Editing an antibody Fv against a cyanobacterial DUF433 protein

The target is a DUF433 domain-containing protein from Cyanophyceae: MQIQDYFNFLAPDDIRIKGSRIGIESVLYEYIYRAKTPEEIAEQFETITLEDVYATILYYIFNPLGFNQR

The starting Fv, with VH and VL each numbered sequentially, is: VH: EVQLEESGGGLVTPGGSLRLSCAASGYTSSSYYASWVRQTPEKRLEWVAFINSGSGDISYPDTVKGRFTISRDDAKNTLYLQMSSLQSEDTAMYYCTREYIPGKPYWGRGTTLTVSS VL: QAVVTQESALTTSPGETVTLTCRSSTGSRALDRFLNWVQEKPDHLFTGLIGAFGKRYAGVPVRFSGSLIGGKAALTITGAQTEDEAIYFCALPVKLRKVFGGGTKLTVL

Folding the sequences together gives this model.
């Protein structure tokens, strides 16, 4: 299983967690700007799991040059 | 890519009011977070306002809280800073910034505010 | 509340490796996750260099890297170039607020 398997790449600026309408930018905002824990984020978004939150954070870390949509 | 252009700066007497605008061009979506940052004559950078893309998170430092109001008009792709009760300490170059997470932040060119009698 | 501290000035030469540091009064806990680096060049040209976890933004030359060294955030320029002469600010976002360091003037002679 690769980390990209957690996401649907719907458009260059629209990457969503599989099984949810939640985009990765919503998770990253909570993590980066609100300084929430992955656990708090997972509790906040009913349609995603803690695994999804960690996958989103790791995907962000592994893509240091930004996303290919830009 | 995104380009940001501030406008509305000028010379104001103490106690006065002014509204800054920041227009964006290039690739733009409403899914961004924005800030106003000022650089004082002493070359210090100070954050003065933050607004997110829809949850209603708005934040200010105590130095400007109650005097400055950030807002955005997504239809016009424009960010605003309404400033009132201006003091000499507010003299600075004002920059808007945008961040399209997870991408890089963009900075404008700045607009100068001078508060002087 | 946090005070973010940087060297006021550093001098290097073309081809040398130089490291700028950034310390938070609240300790090192948030630095790897949140601390950003921004470059200011004449005339008032600000460019984001390094974001969360010391990661370079797209378009930033590979000679710039971010890390955590001895409890401080570090910006390392490996093989400095004359065009790297600039003022470098670190910024620490904390819960919808942002605190900037005083900036480091890097001179490349």
């Amino acid at each position: 299983m690769q980390i990209q398997d957690y996401f649907n790449f719907l458009a260059p600026d629209d990457i969503r967690i599989k099984g949810s309408r939640i985009g990765i930018e919503s998770v990253l905002y909570e993590y980066i700007y609100r300084a929430k824990t992955p656990e708090e984020i997972a509790e906040q978004f009913e349609t995603i799991t803690l695994e999804d939150v960690y996958a989103t954070i790791l995907y962000y870390i592994f893509n240091p040059l930004g996303f290919n949509q830009r | 890519e995104v380009q940001l252009e501030e406008s509305g700066g000028g010379l104001v007497t103490p106690g006065g009011s002014l509204r800054l605008s920041c227009a964006a061009s290039g690739y733009t979506s409403s899914s961004y977070y924005a800030s106003w940052v000022r650089q004082t004559p002493e070359k210090r950078l100070e954050w003065v306002a933050f607004i997110n893309s829809g949850s209603g998170d708005i934040s200010y430092p105590d130095t400007v809280k109650g005097r400055f109001t950030i807002s955005r008009d997504d239809a016009k792709n424009t960010l605003y800073l309404q400033m009132s009760s201006l003091q000499s300490e507010d003299t600075a170059m004002y920059y808007c910034t945008r961040e399209y997470i997870p991408g890089k932040p963009y900075w404008g060119r700045g607009t100068t505010l001078t508060v002087s009698s | 509340q946090a005070v973010v501290t940087q060297e006021s000035a550093l001098t290097t030469s073309p081809g040398e490796t130089v490291t700028l540091t950034c310390r938070s009064s609240t300790g090192s806990r948030a630095l790897d996750r949140f601390l950003n680096w921004v470059q200011e060049k004449p005339d008032h040209l600000f460019t984001g260099l390094i974001g969360a976890f010391g990661k370079r933004y797209a378009g930033v030359p590979v000679r710039f890297s971010g890390s955590l060294i001895g409890g401080k955030a570090a910006l390392t320029i490996t093989g400095a170039q004359t065009e790297d002469e600039a003022i470098y600010f670190c910024a620490l976002p904390v819960k919808l607020r942002k605190v900037f360091g005083g900036g480091t003037k890097l001179t490349v002679l």

All structures and outcomes described here are predictions from a model, and none has been checked by experiment.

The first candidate is VH Y33→S + VL K95→P. The tyrosine hydrogen-bonds to the backbone of target E25 and rests against target Y29 and Y33, while the lysine touches target A35. Predicted affinity decreases, and the starting Fv remains the working design. No reliable pose emerges, so the loss of aromatic packing and a proline-constrained loop are only possible causes.

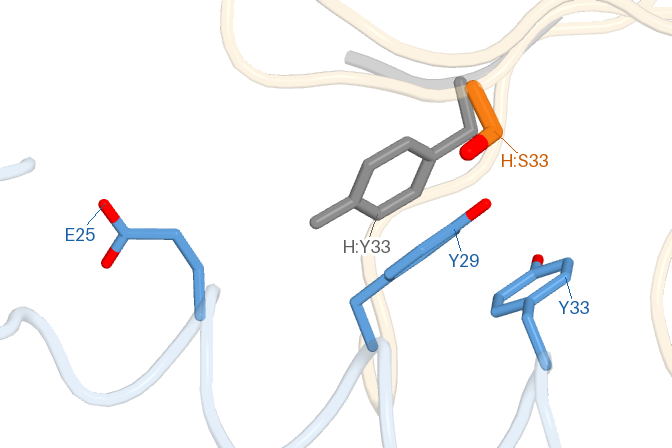
VH Y33→S is overlaid on the earlier pose, with the old side chain gray, the new one orange, and target E25, Y29 and Y33 blue. Each close-up shows one of several predicted models, with close polar atoms joined by dashes; the text goes by what most predictions agree on, which may be fewer bonds.

In VH Y27→H + VL R33→L + VL F53→W, the original tyrosine hydrogen-bonds to target D13 and touches R70, the arginine meets target Y31, and the phenylalanine lies against target Y31 and I61. This candidate underperforms in silico. Its placement is uncertain, and no single edit can be blamed.

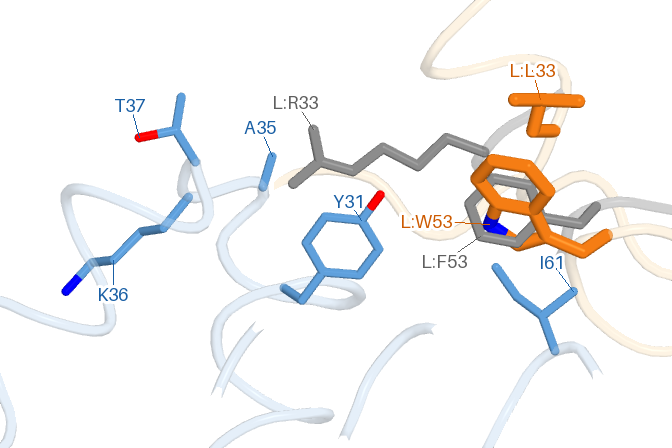
VL F53→W and VL R33→L are shown with target Y31, A35, K36, T37 and I61.

VH D57→E + VL R33→L alters the same arginine beside target Y31, along with an aspartate that hydrogen-bonds to target Y29 and forms a salt bridge with target R34. Predicted affinity is lower, with no dependable pose. Glutamate keeps the charge, so its extra length may fit poorly, or the arginine may be missed.

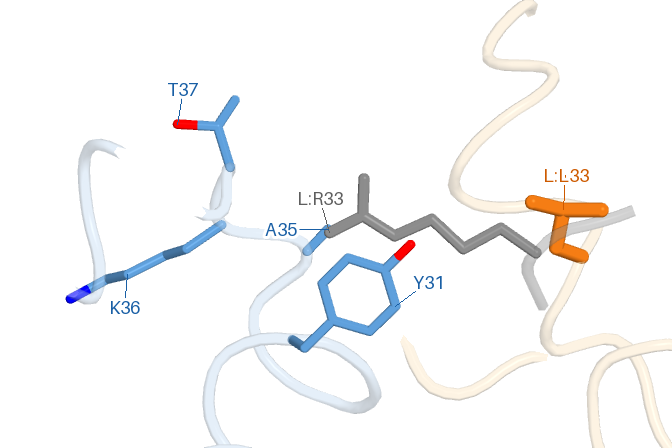
VL R33→L appears beside target Y31, A35, K36 and T37.

VH G103→D + VL K98→W changes positions in CDR-H3 and CDR-L3 that have no consistent contact with the target. The result is a large predicted gain, and both edits enter the working design. The aspartate lies against target G66 and F67, the tryptophan meets target Y33, and VH P102 gains a backbone hydrogen bond to target G66. Burial of the tyrosine ring and a better-seated CDR-H3 could both contribute, although their shares cannot be separated.

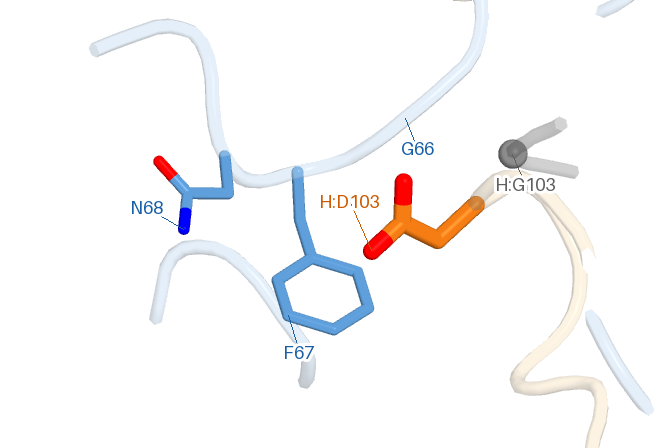
VH G103→D is shown with target G66, F67 and N68.

VH D57→A + VL G51→M replaces the partner of target Y29 and R34, together with a framework glycine that grazes target Y60 and L65. Predicted affinity decreases sharply. The complex cannot be placed reliably, but alanine cannot supply the aspartate's polar bonds, and methionine may crowd a site that held no side chain.

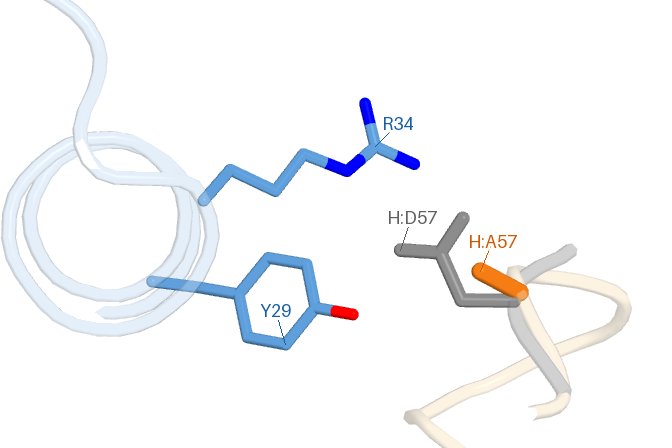
VH D57→A is overlaid on the earlier pose beside target Y29 and R34.

With VH D103→G + VL Y57→E, the residues exchanged are the aspartate against target G66 and F67 and a CDR-L2 tyrosine against target L65. A large predicted loss follows, without a trustworthy pose. Restoring glycine may loosen CDR-H3, though this pair does not isolate that effect.

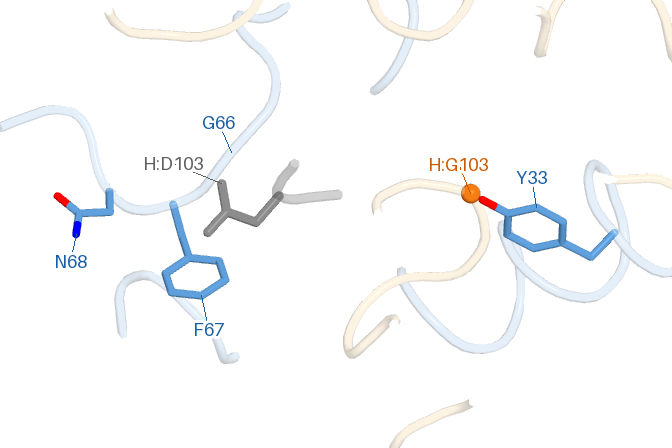
VH D103→G is overlaid on the earlier pose with target Y33, G66, F67 and N68.

VH P102→L edits a CDR-H3 proline that touches target Y60 and shares a backbone hydrogen bond with target G66. Predicted affinity increases, and the edit is carried forward. Leucine keeps that bond and reaches target D13 and I24, while VL K55 gains a hydrogen bond to the backbone of target Y60. The longer nonpolar side chain probably fills space that proline cannot reach.

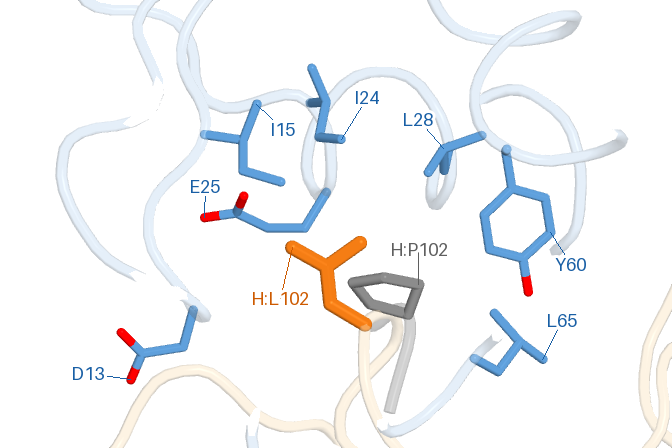
VH P102→L is shown among target D13, I15, I24, E25, L28, Y60 and L65.

VH Y27→D replaces the CDR-H1 tyrosine that hydrogen-bonds to target D13. Predicted affinity is essentially unchanged, and the working design keeps tyrosine. Aspartate makes no lasting contact, which suggests that the original bond contributes little.

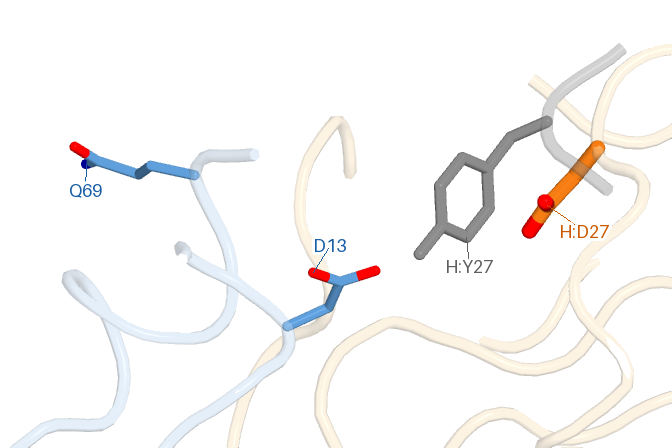
VH Y27→D appears with target D13 and Q69.

VL D32→N + VL Y57→E pairs a CDR-L1 position lacking steady contact with the tyrosine against target L65. The candidate performs about level in silico and is not adopted. Neither new residue holds a contact, so the packing against L65 seems dispensable. By inference, the earlier loss with VL Y57→E owes more to its partner, VH D103→G.

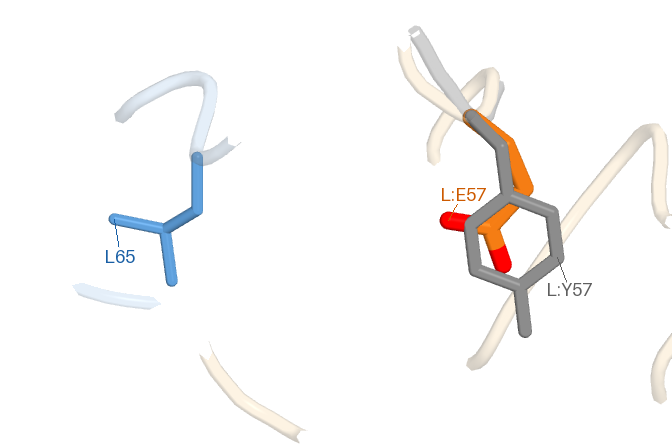
VL Y57→E is shown beside target L65.

In VH Y100→D + VL L31→I + VL Y57→E, only the last of the original residues has a steady partner, target L65. Predicted affinity is much lower. VH D100 grazes target E25, VL E57 brushes target L65, and VL I31 stays out of contact, while VH I101 and VH D103 lose contact with target E25 and G66, respectively. Placing an acid near E25 may repel CDR-H3, although that edit is not tested alone.

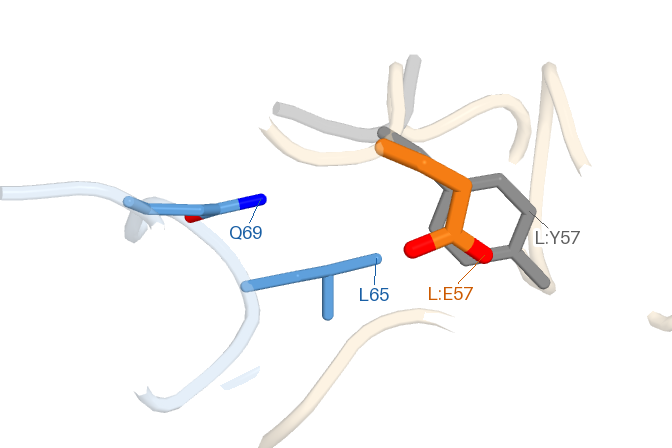
VL Y57→E is drawn with target L65 and Q69.

VH L102→P + VH D103→S + VL P93→R changes the CDR-H3 pair that meets target D13, I24 and G66, plus a CDR-L3 proline against target Y33. The candidate underperforms by a wide margin in silico. Serine hydrogen-bonds to target N68 and arginine to target Y33, but the restored proline returns to target Y60 without the backbone bond to G66. The new polar bonds apparently fail to make up for the loop's former fit.

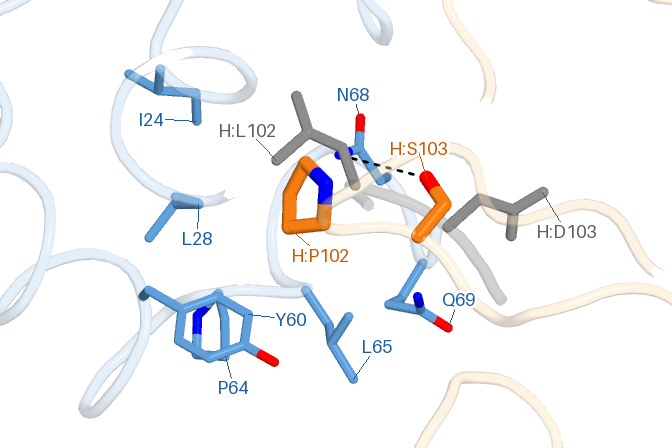
VH L102→P and VH D103→S are shown with target residues including I24, Y60 and N68.

VH S31→K + VL F34→A exchanges a serine that just reaches target E25 and a phenylalanine lying against target Y31 and I32. Predicted affinity decreases. Lysine forms a salt bridge with target D14 and a hydrogen bond to the D13 backbone, but alanine only skims target I32, and VH I101 loses target Y29 and Y33. Lost nonpolar packing plausibly outweighs the added charge pair.

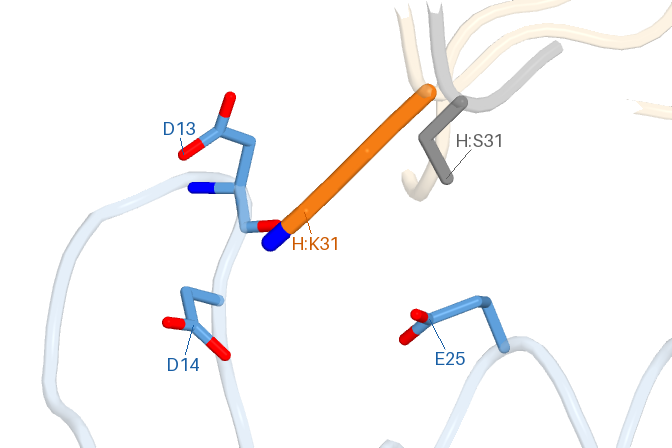
VH S31→K appears with target D13, D14 and E25.

VH Y27→V + VH N52→K replaces the tyrosine bonded to target D13 and a CDR-H2 asparagine touching target Y29. There is little predicted change, and neither edit is kept. Lysine preserves the Y29 contact and valine makes no steady one, again suggesting that the bond to D13 is optional.

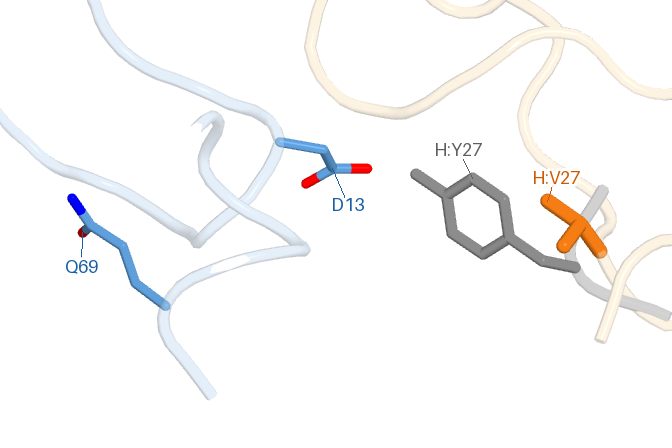
VH Y27→V is shown with target D13 and Q69.

VL G54→N + VL Y57→E + VL P93→V involves a CDR-L2 glycine without steady contact, the tyrosine against target L65, and the proline against target Y33. Predicted affinity is higher, and all three edits join the working design. Of the new residues only valine engages the target, still at Y33, while VL R33 now hydrogen-bonds to the backbone of target Y31 and K36. Replacing proline or glycine may let the VL loops settle differently, but the contacts single out no edit.

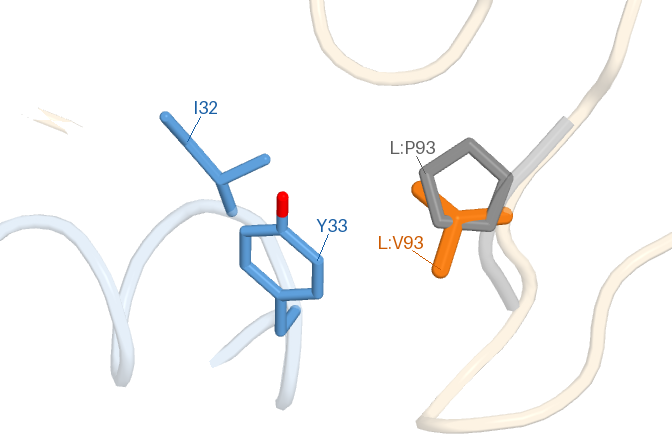
VL P93→V is drawn beside target I32 and Y33.

The next candidate is VH Y33→W + VH I101→N + VL K55→L. The tyrosine meets target Y29 and Y33, the isoleucine sits against target E25, L28, Y29 and Y33, and the lysine hydrogen-bonds to the backbone of target Y60 and N63. The outcome is a predicted loss. Tryptophan retains the aromatic contacts, but asparagine gives up target L28, Y29 and Y33 while bonding to the D13 backbone. Leucine touches target Y60 and P64 without the lysine's bonds. Either change in polarity could be responsible.

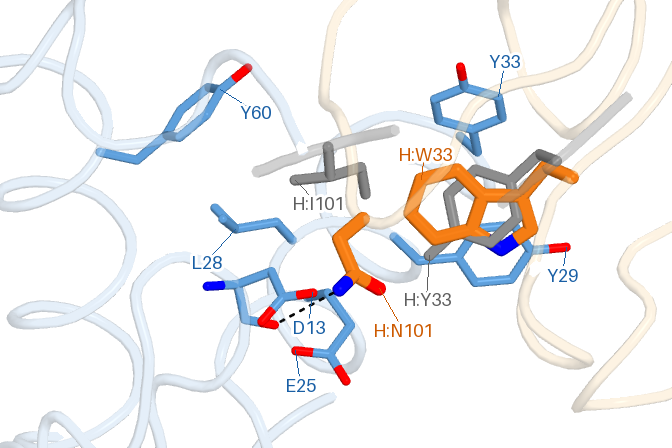
VH I101→N and VH Y33→W appear among target D13, E25, L28, Y29, Y33 and Y60.

VL F53→W, now alone, enlarges a CDR-L2 ring nestled among target Y31, I32, Y60 and I61. Predicted affinity is lower. The pose shifts, and tryptophan retains only I61 of those partners, suggesting that this hydrophobic site is too tight for the larger ring.

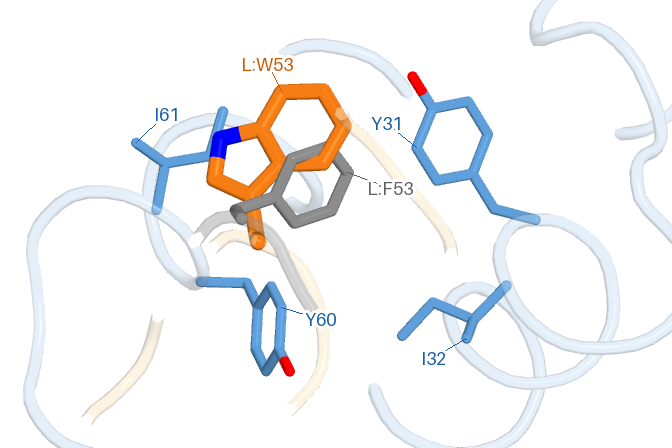
VL F53→W is shown with target Y31, I32, Y60 and I61.

VH S31→R + VL K55→W + VL W98→Y changes the serine near target E25, the lysine bonded to the backbone of target Y60 and N63, and the tryptophan against target Y33. The candidate underperforms in silico. Arginine forms salt bridges with target D13 and E25, but VL W55 turns to target F67 and R70, VL Y98 scarcely reaches target Y33, and VH L102 loses its bond to target G66. Once more, added charge pairs seem not to offset lost packing and backbone bonds.

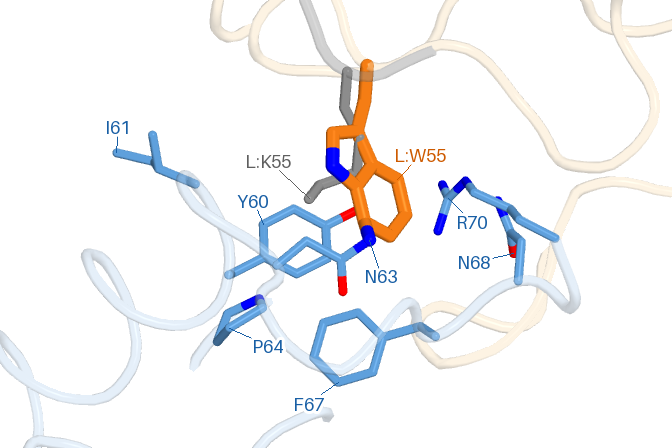
VL K55→W is drawn with target residues including Y60, N63, F67 and R70.

The best design overall carries VH P102→L + VH G103→D + VL G54→N + VL Y57→E + VL P93→V + VL K98→W. Its interface is modelled with confidence, and its predicted affinity is much higher than that of the starting Fv.

Its sequence is: VH: EVQLEESGGGLVTPGGSLRLSCAASGYTSSSYYASWVRQTPEKRLEWVAFINSGSGDISYPDTVKGRFTISRDDAKNTLYLQMSSLQSEDTAMYYCTREYILDKPYWGRGTTLTVSS VL: QAVVTQESALTTSPGETVTLTCRSSTGSRALDRFLNWVQEKPDHLFTGLIGAFNKREAGVPVRFSGSLIGGKAALTITGAQTEDEAIYFCALVVKLRWVFGGGTKLTVL

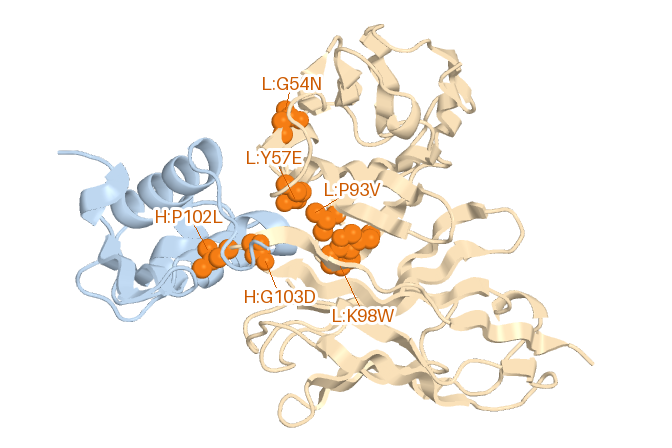
The whole final complex is shown with the target pale blue, the binder pale orange, and side chains that differ from the start as orange spheres.

The predictions favor a binder that covers the target helix bearing L28, Y29, Y31, I32 and Y33 with nonpolar side chains. Aromatic rings at VH Y33, VH F50, VL F34 and VL W98 share this task with aliphatic VH I101, VL V93 and VL L96, while phenylalanine at VL 53 bridges to target Y60 and I61. In CDR-H3, the favored pair is leucine at VH 102, reaching target I24 and bonding through its backbone to G66, and aspartate at VH 103, against target G66, F67 and N68. The other polar contacts that appear worth keeping are those of VH D57 with target Y29 and R34, and of VL R33 and VL K55 with the target backbone, although this evidence comes from combined edits.

VH 27 and VL 57 seem tolerant of change. The predictions disfavor a larger ring at VL 53 and, less directly, an acid at VH 100, a polar residue at VH 101, and combinations that gain salt bridges at VH 31 while giving up packing elsewhere.